# Reshaping a minibinder for a DUF6431 protein

The target is a DUF6431 domain-containing protein from Lachnospiraceae, and the sequence used here may be just one domain of it. The site spans its N-terminal strand, the loop that follows, and a helical surface with several tyrosines.

Target sequence: MIFYVRSRETIPCPDCEAKLTVIGSRKRGLIEYSGEKKVLIIRRLRCPGCGKIHHELPDIIVPYKRYSSETVELIISPSKEQKDDYPCELSTAKRLKIWFFLLRNYFKNTLLSLTFLYDYEEALSKEIQCLLFRLNNSSGFNGWLKKLVRYLVNSGRWLHTRSA

Starting binder, 69 residues: MKEIKKYPLKNGFLVIIREYYKDNDGKERNRIRQRFYRYNDDGSASLYGSLIFYVYDDPDDYPYELVEV

Here is the predicted structure of the unmutated complex.
Amino acid sequence: MIFYVRSRETIPCPDCEAKLTVIGSRKRGLIEYSGEKKVLIIRRLRCPGCGKIHHELPDIIVPYKRYSSETVELIISPSKEQKDDYPCELSTAKRLKIWFFLLRNYFKNTLLSLTFLYDYEEALSKEIQCLLFRLNNSSGFNGWLKKLVRYLVNSGRWLHTRSA
Amino acid sequence: MKEIKKYPLKNGFLVIIREYYKDNDGKERNRIRQRFYRYNDDGSASLYGSLIFYVYDDPDDYPYELVEV
């Protein structure tokens, strides 16, 4: 199935804050845990000031990964009842687990840094503390990975996670 | 209405601004604007990065929706 992504947020140019202009769209594939393939139509935006082109990515997309945030979350943190029911090759699942394992300390240290920066905003600080609890323990809430992605991307810290 | 805080960086500073606004449905919301400044040789500062984080209190609030074609 094909979907338009309609954002409720307006994001100016991250380099110069100019209002961005929609110049087109592109298709982005996304794989759900069931194996269902979605195609997202994502707006392409241009800064009239600096000329850079940006893509409008929702937080169900983990940057540089083809699977939804929910799918990646379930692969890297399976329940005891979950065994070999991945929507991907076992080698792909192993690479995602290794990717997360290698970056776990980076994620924790980044979240700790953000609690300092956002300490005046109780809702953000409280949610970041819940994410830290989830990273330190096996228990937590569903949808924690998309929130982690959102905090790291919106603070400009996701680029350090490109390799996998 | 804005709430402004400034944090020193190694060769510049970070300005964090909480902005209040009304969304398209008239609901009052806020967002956190983060401006990164670098000191120039003459002591002035230049903006070199800007990030916005929209705040959602309700777990059912989503920053986007998917509309089937």

All structures and binding effects described here are computed predictions, and none has been measured. Each step applies replacements to the parent, the best design so far.

At the start, the binder's last strand pairs with the target's first, while its other strands reach the target loop from E9 to E17 and the helical region around Y118.

## 1. F36Y/L51G

F36Y/L51G makes the design more likely to bind, by the model. Binder F36 has no steady contact, and Y36 only grazes target S113 and R157. G51 gives up the leucine's packing on target S155. Elsewhere, binder R35 gains hydrogen bonds to the target's P14 and D15 backbone, while S50 loses two. The benefit may come from this resettling along the loop. Both replacements are kept.

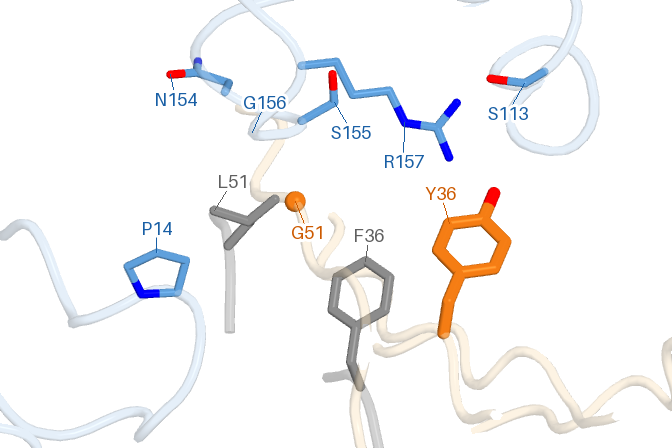
L51G and F36Y near target N154, S155 and R157, with old side chains gray, new ones orange and target residues blue. Only one of the repeated predictions is pictured each time, with dashes for its possible hydrogen bonds; a bond that most other predictions lack is treated as absent in the text.

## 2. V55A/Y56K

With V55A/Y56K, the model finds binding far less likely. In the parent, V55 packs against target E121, and Y56 both packs on and hydrogen-bonds to target E9. Lysine could pair with a glutamate but lacks the flat ring, and alanine has little reach. The variant has no reliable pose, so either loss could matter.

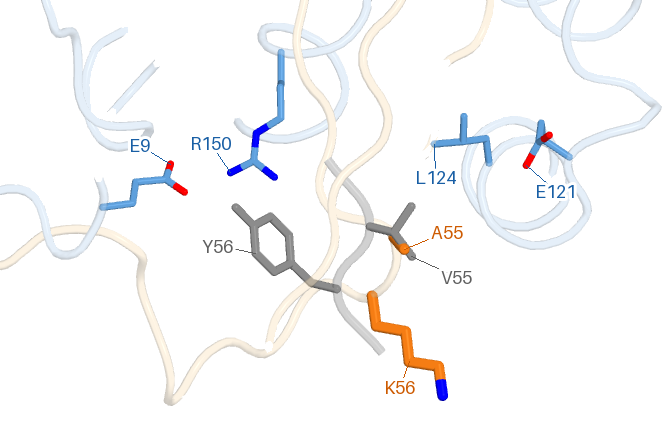
Y56K and V55A with target E9, E121, L124 and R150.

## 3. I17Y/E65S

I17Y/E65S is less likely to bind, by the model. S65 keeps the backbone hydrogen bond to target R6 but loses the glutamate's salt bridge and packing there, a plausible cost. Binder I17 only brushes the target, and Y17 makes no steady contact. Binder R35 also loses its new backbone bonds. The parent stays.

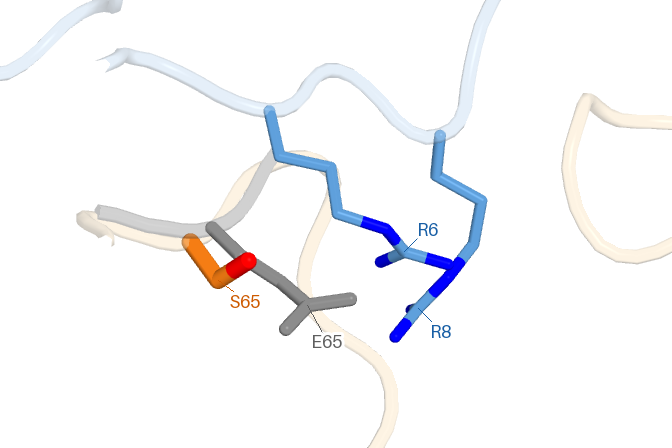
E65S beside target R6 and R8.

## 4. K5V/Y56H

K5V/Y56H leaves the design far less likely to bind, and the model cannot place it confidently. Binder K5 normally rests on target Y120, which a short valine may not reach. Histidine keeps a ring at position 56, but may be too short to reproduce the tyrosine's bond to target E9.

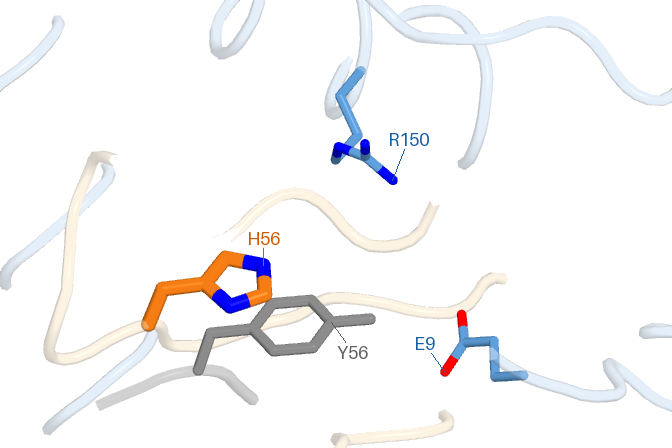
Y56H with target E9 and R150.

## 5. R29K/Y56K

For R29K/Y56K, predicted binding is far less likely, with no dependable pose. Binder R29 only skims target E9, and lysine preserves its charge, so suspicion falls on Y56K. Every variant lacking Y56 has fared badly, which suggests that its ring and hydroxyl suit E9, although it is never replaced alone.

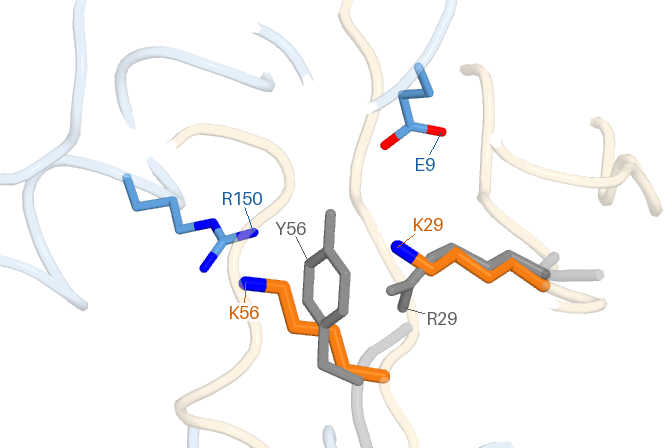
Y56K and R29K near target E9 and R150.

## 6. N24G/F53L

N24G/F53L is far less likely to bind, by the model, and has no trustworthy pose. The parent's N24 makes hydrogen bonds along target residues S7 to T10, while F53 packs among target L114, L117, Y151, N154 and S155. Glycine removes a polar side chain and may loosen the binder's loop, and leucine removes an aromatic face. Their effects cannot be separated.

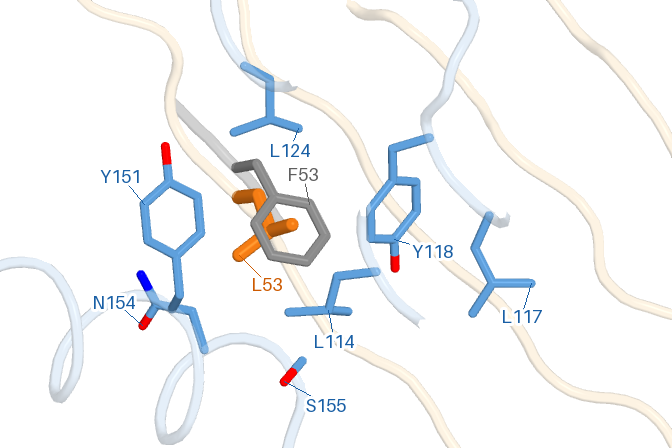
F53L among target L114, L117, Y118, Y151, N154 and S155.

## 7. R18K/V55I

R18K/V55I raises the modelled likelihood of binding. K18 keeps the salt bridge to target E121, though it loses the arginine's hydrogen bond to the Y120 backbone. I55 packs on E121 as valine does, with one more carbon. Nearby, binder I16 and Q34 now engage target Y118, and I32 packs on E121. A snugger fit against these helices is a possible explanation. This becomes the parent.

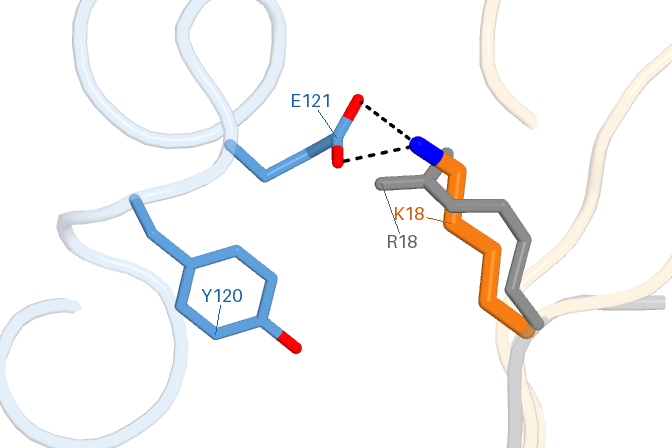
R18K beside target Y120 and E121.

## 8. K22Y/I52S

After K22Y/I52S, the design is far less likely to bind, and the model's pose is unreliable. Binder K22 bonds to target T10 through its backbone, which tyrosine could also do. I52 packs on target P12 and shares a backbone bond with N154. A small, polar serine would cover that proline poorly, making it the likelier culprit.

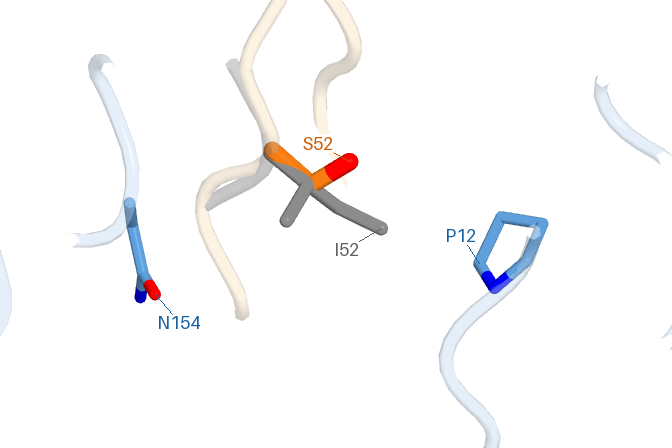
I52S with target P12 and N154.

## 9. R33I/Y48G/D60S/P63F

R33I/Y48G/D60S/P63F lowers the predicted chance of binding. Binder R33 packs on and forms a salt bridge with target E17, whereas I33 makes no steady contact. F63 retains the proline's contacts with target R8, E9 and R150. Positions 48 and 60 have no steady contact before or after. Losing E17 may explain the drop, though a glycine could also weaken the binder's strand.

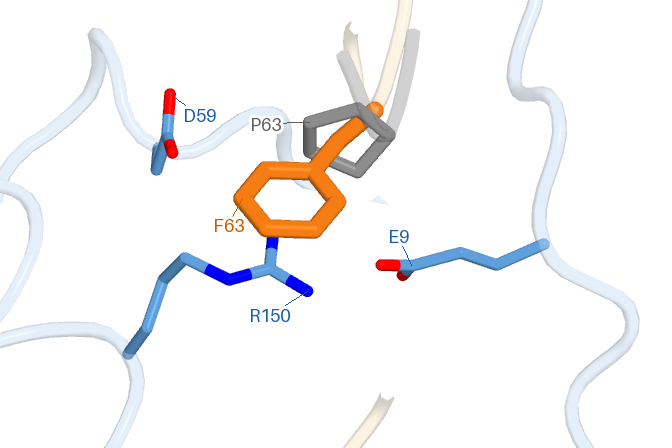
P63F with target E9, D59 and R150.

## 10. D23E/I32W/R35A/Y54K

The model rates D23E/I32W/R35A/Y54K far less likely to bind and finds no convincing pose. Binder D23 is peripheral, but I32 packs on target Y118 and E121, where tryptophan may be too bulky. Alanine cannot make R35's salt bridge to target E17, and lysine replaces a ring that packs on target E9 and bonds to the T10 backbone. Any of these could contribute.

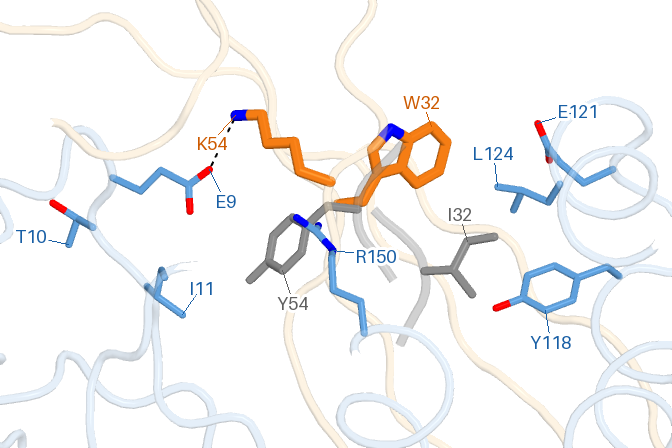
Y54K and I32W with target E9, T10, Y118 and E121.

## 11. R35M/Y62R

R35M/Y62R also comes out far less likely to bind, without a confident model of the complex. Methionine is long but uncharged, so the salt bridge from position 35 to target E17 cannot form. Binder Y62 bonds through its backbone to target R8, and an arginine there might be repelled by that residue's charge.

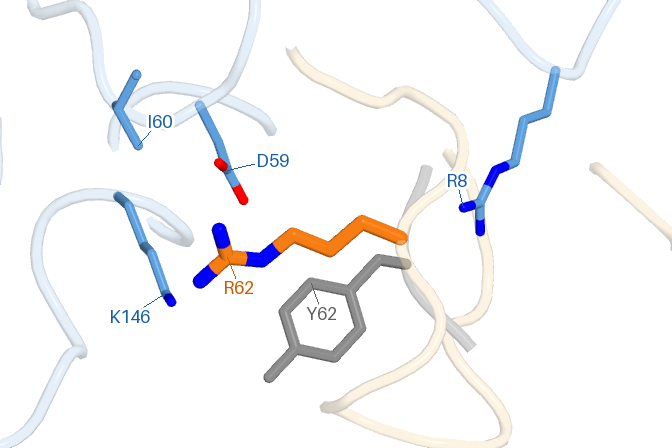
Y62R near target R8, D59 and I60.

## 12. R31E/L47Y/D57E/Y64H

With R31E/L47Y/D57E/Y64H, binding is far less likely, by the model, and the pose is uncertain. The parent's R31 bonds to the target's T10 backbone and packs on P12, L47 rests on target D15, and D57 has no steady contact. Binder Y64 covers target V5, P58 and D59. Reversing the charge at 31 or shrinking the ring at 64 could each be costly.

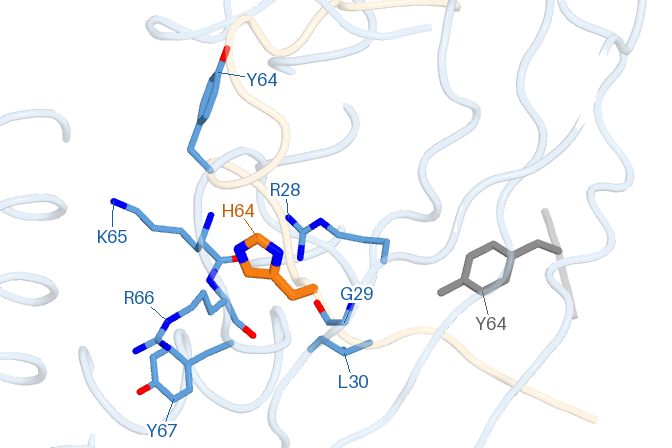
Y64H, laid onto the parent's pose, with target R28, L30, K65 and Y67.

## 13. R33Y/F53H/Y54L/D61E

R33Y/F53H/Y54L/D61E is far more likely to bind, by the model. Y33 trades the salt bridge to target E17 for packing on P12, P14 and E17, and aromatic rings often sit well against prolines. Binder K2 now supplies a salt bridge to E17.

H53 packs on fewer residues than phenylalanine but stays against target Y118, Y151 and N154, adding a hydrogen bond to Y118. L54 leaves target E9 and T10 for the hydrophobic I11, and E61 lightly touches target R8 and R150. The gain plausibly reflects better-matched chemistry, though no single replacement can claim it. All four carry forward.

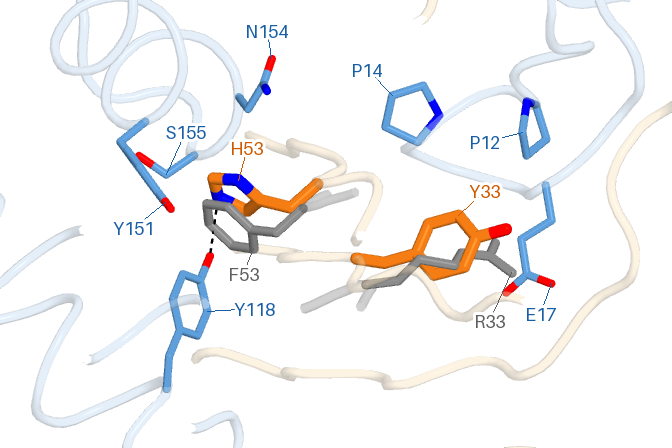
F53H and R33Y with target P12, P14, E17, Y118, Y151 and N154.

## 14. H53Y/P59D

H53Y/P59D makes predicted binding far less likely, leaving no reliable pose. Tyrosine is longer than histidine and may not fit while keeping the bond to target Y118. Binder P59 only grazes target E127, K147 and R150, but replacing it could alter the shape of its loop.

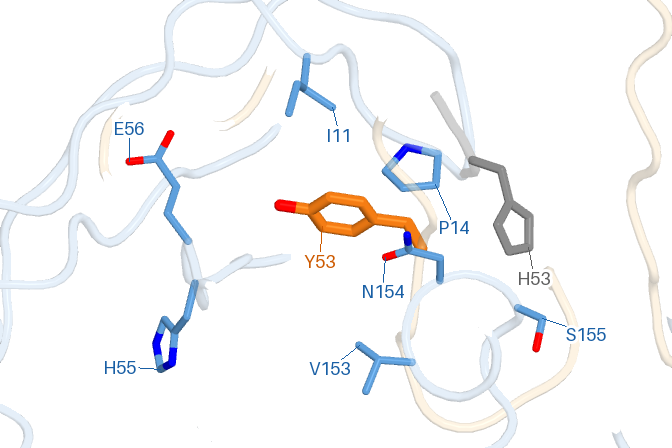
H53Y, laid onto the parent's pose, with target I11, P14, N154 and S155.

## 15. Y21K/R29H

By the model, Y21K/R29H is far less likely to bind. Binder Y21 packs on and hydrogen-bonds to target E9, while K21 makes no steady contact despite its complementary charge. H29 loses the arginine's faint touch on E9, and binder N24 loses contacts with target R8 and E9. This again suggests that E9 favors a tyrosine neighbor.

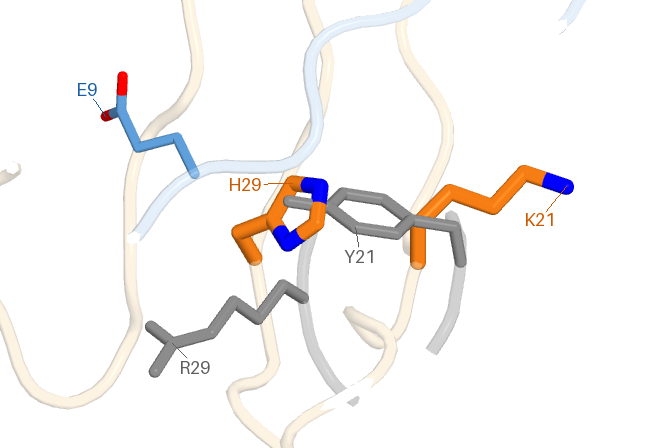
Y21K and R29H beside target E9.

## 16. K2L/Y64T

K2L/Y64T is far less likely to bind in the model, which gives no confident pose. Leucine cannot keep binder K2's salt bridge to target E17. Threonine is probably too small to replace Y64's packing across target V5, S7, E56 and P58. Either loss could be responsible, and the parent stays.

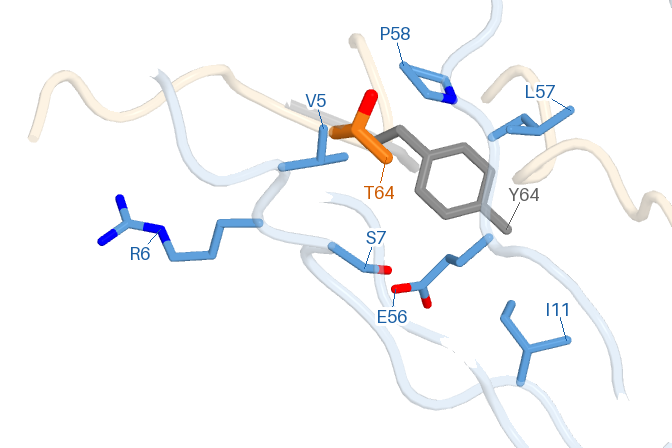
Y64T with target V5, S7, E56 and P58.

## What this target wants

The best design comes from step 13 and carries R18K/R33Y/F36Y/L51G/F53H/Y54L/V55I/D61E. It is predicted to be far more likely to bind than the start, with a confident interface.

Final sequence: MKEIKKYPLKNGFLVIIKEYYKDNDGKERNRIYQRYYRYNDDGSASLYGSGIHLIYDDPDEYPYELVEV

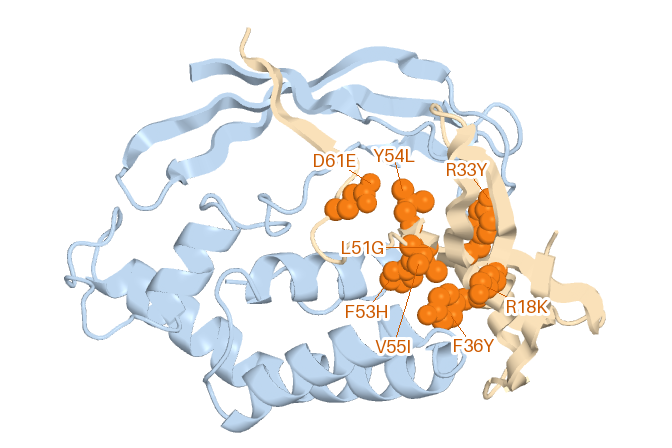
The final complex, with the target pale blue, the binder pale orange and side chains that differ from the start as orange spheres.

Because replacements always come in groups, the preferences at single positions are inferences. The predictions favor keeping binder residues 63 to 69 paired with the target's first strand, with a large ring at 64, a hydrophobic L66, and E65 facing target R6.

Along the target's loop, they favor tyrosines at binder 21 and 56 for E9, hydrophobic I52 and L54 over I11, and Y33 on the prolines. Positive charges at binder 2 and 35 complement target E17. Against the helices, they favor a compact, hydrogen-bonding ring at 53 for target Y118, with K18, I32 and I55 around target E121.

The changes to avoid are swapping those E9-facing tyrosines for lysine, shrinking the side chains at 52 or 64, and neutralizing 2, 35 or 65. In these models, opposite charge alone appears to be a poor substitute for a side chain that both packs and hydrogen-bonds.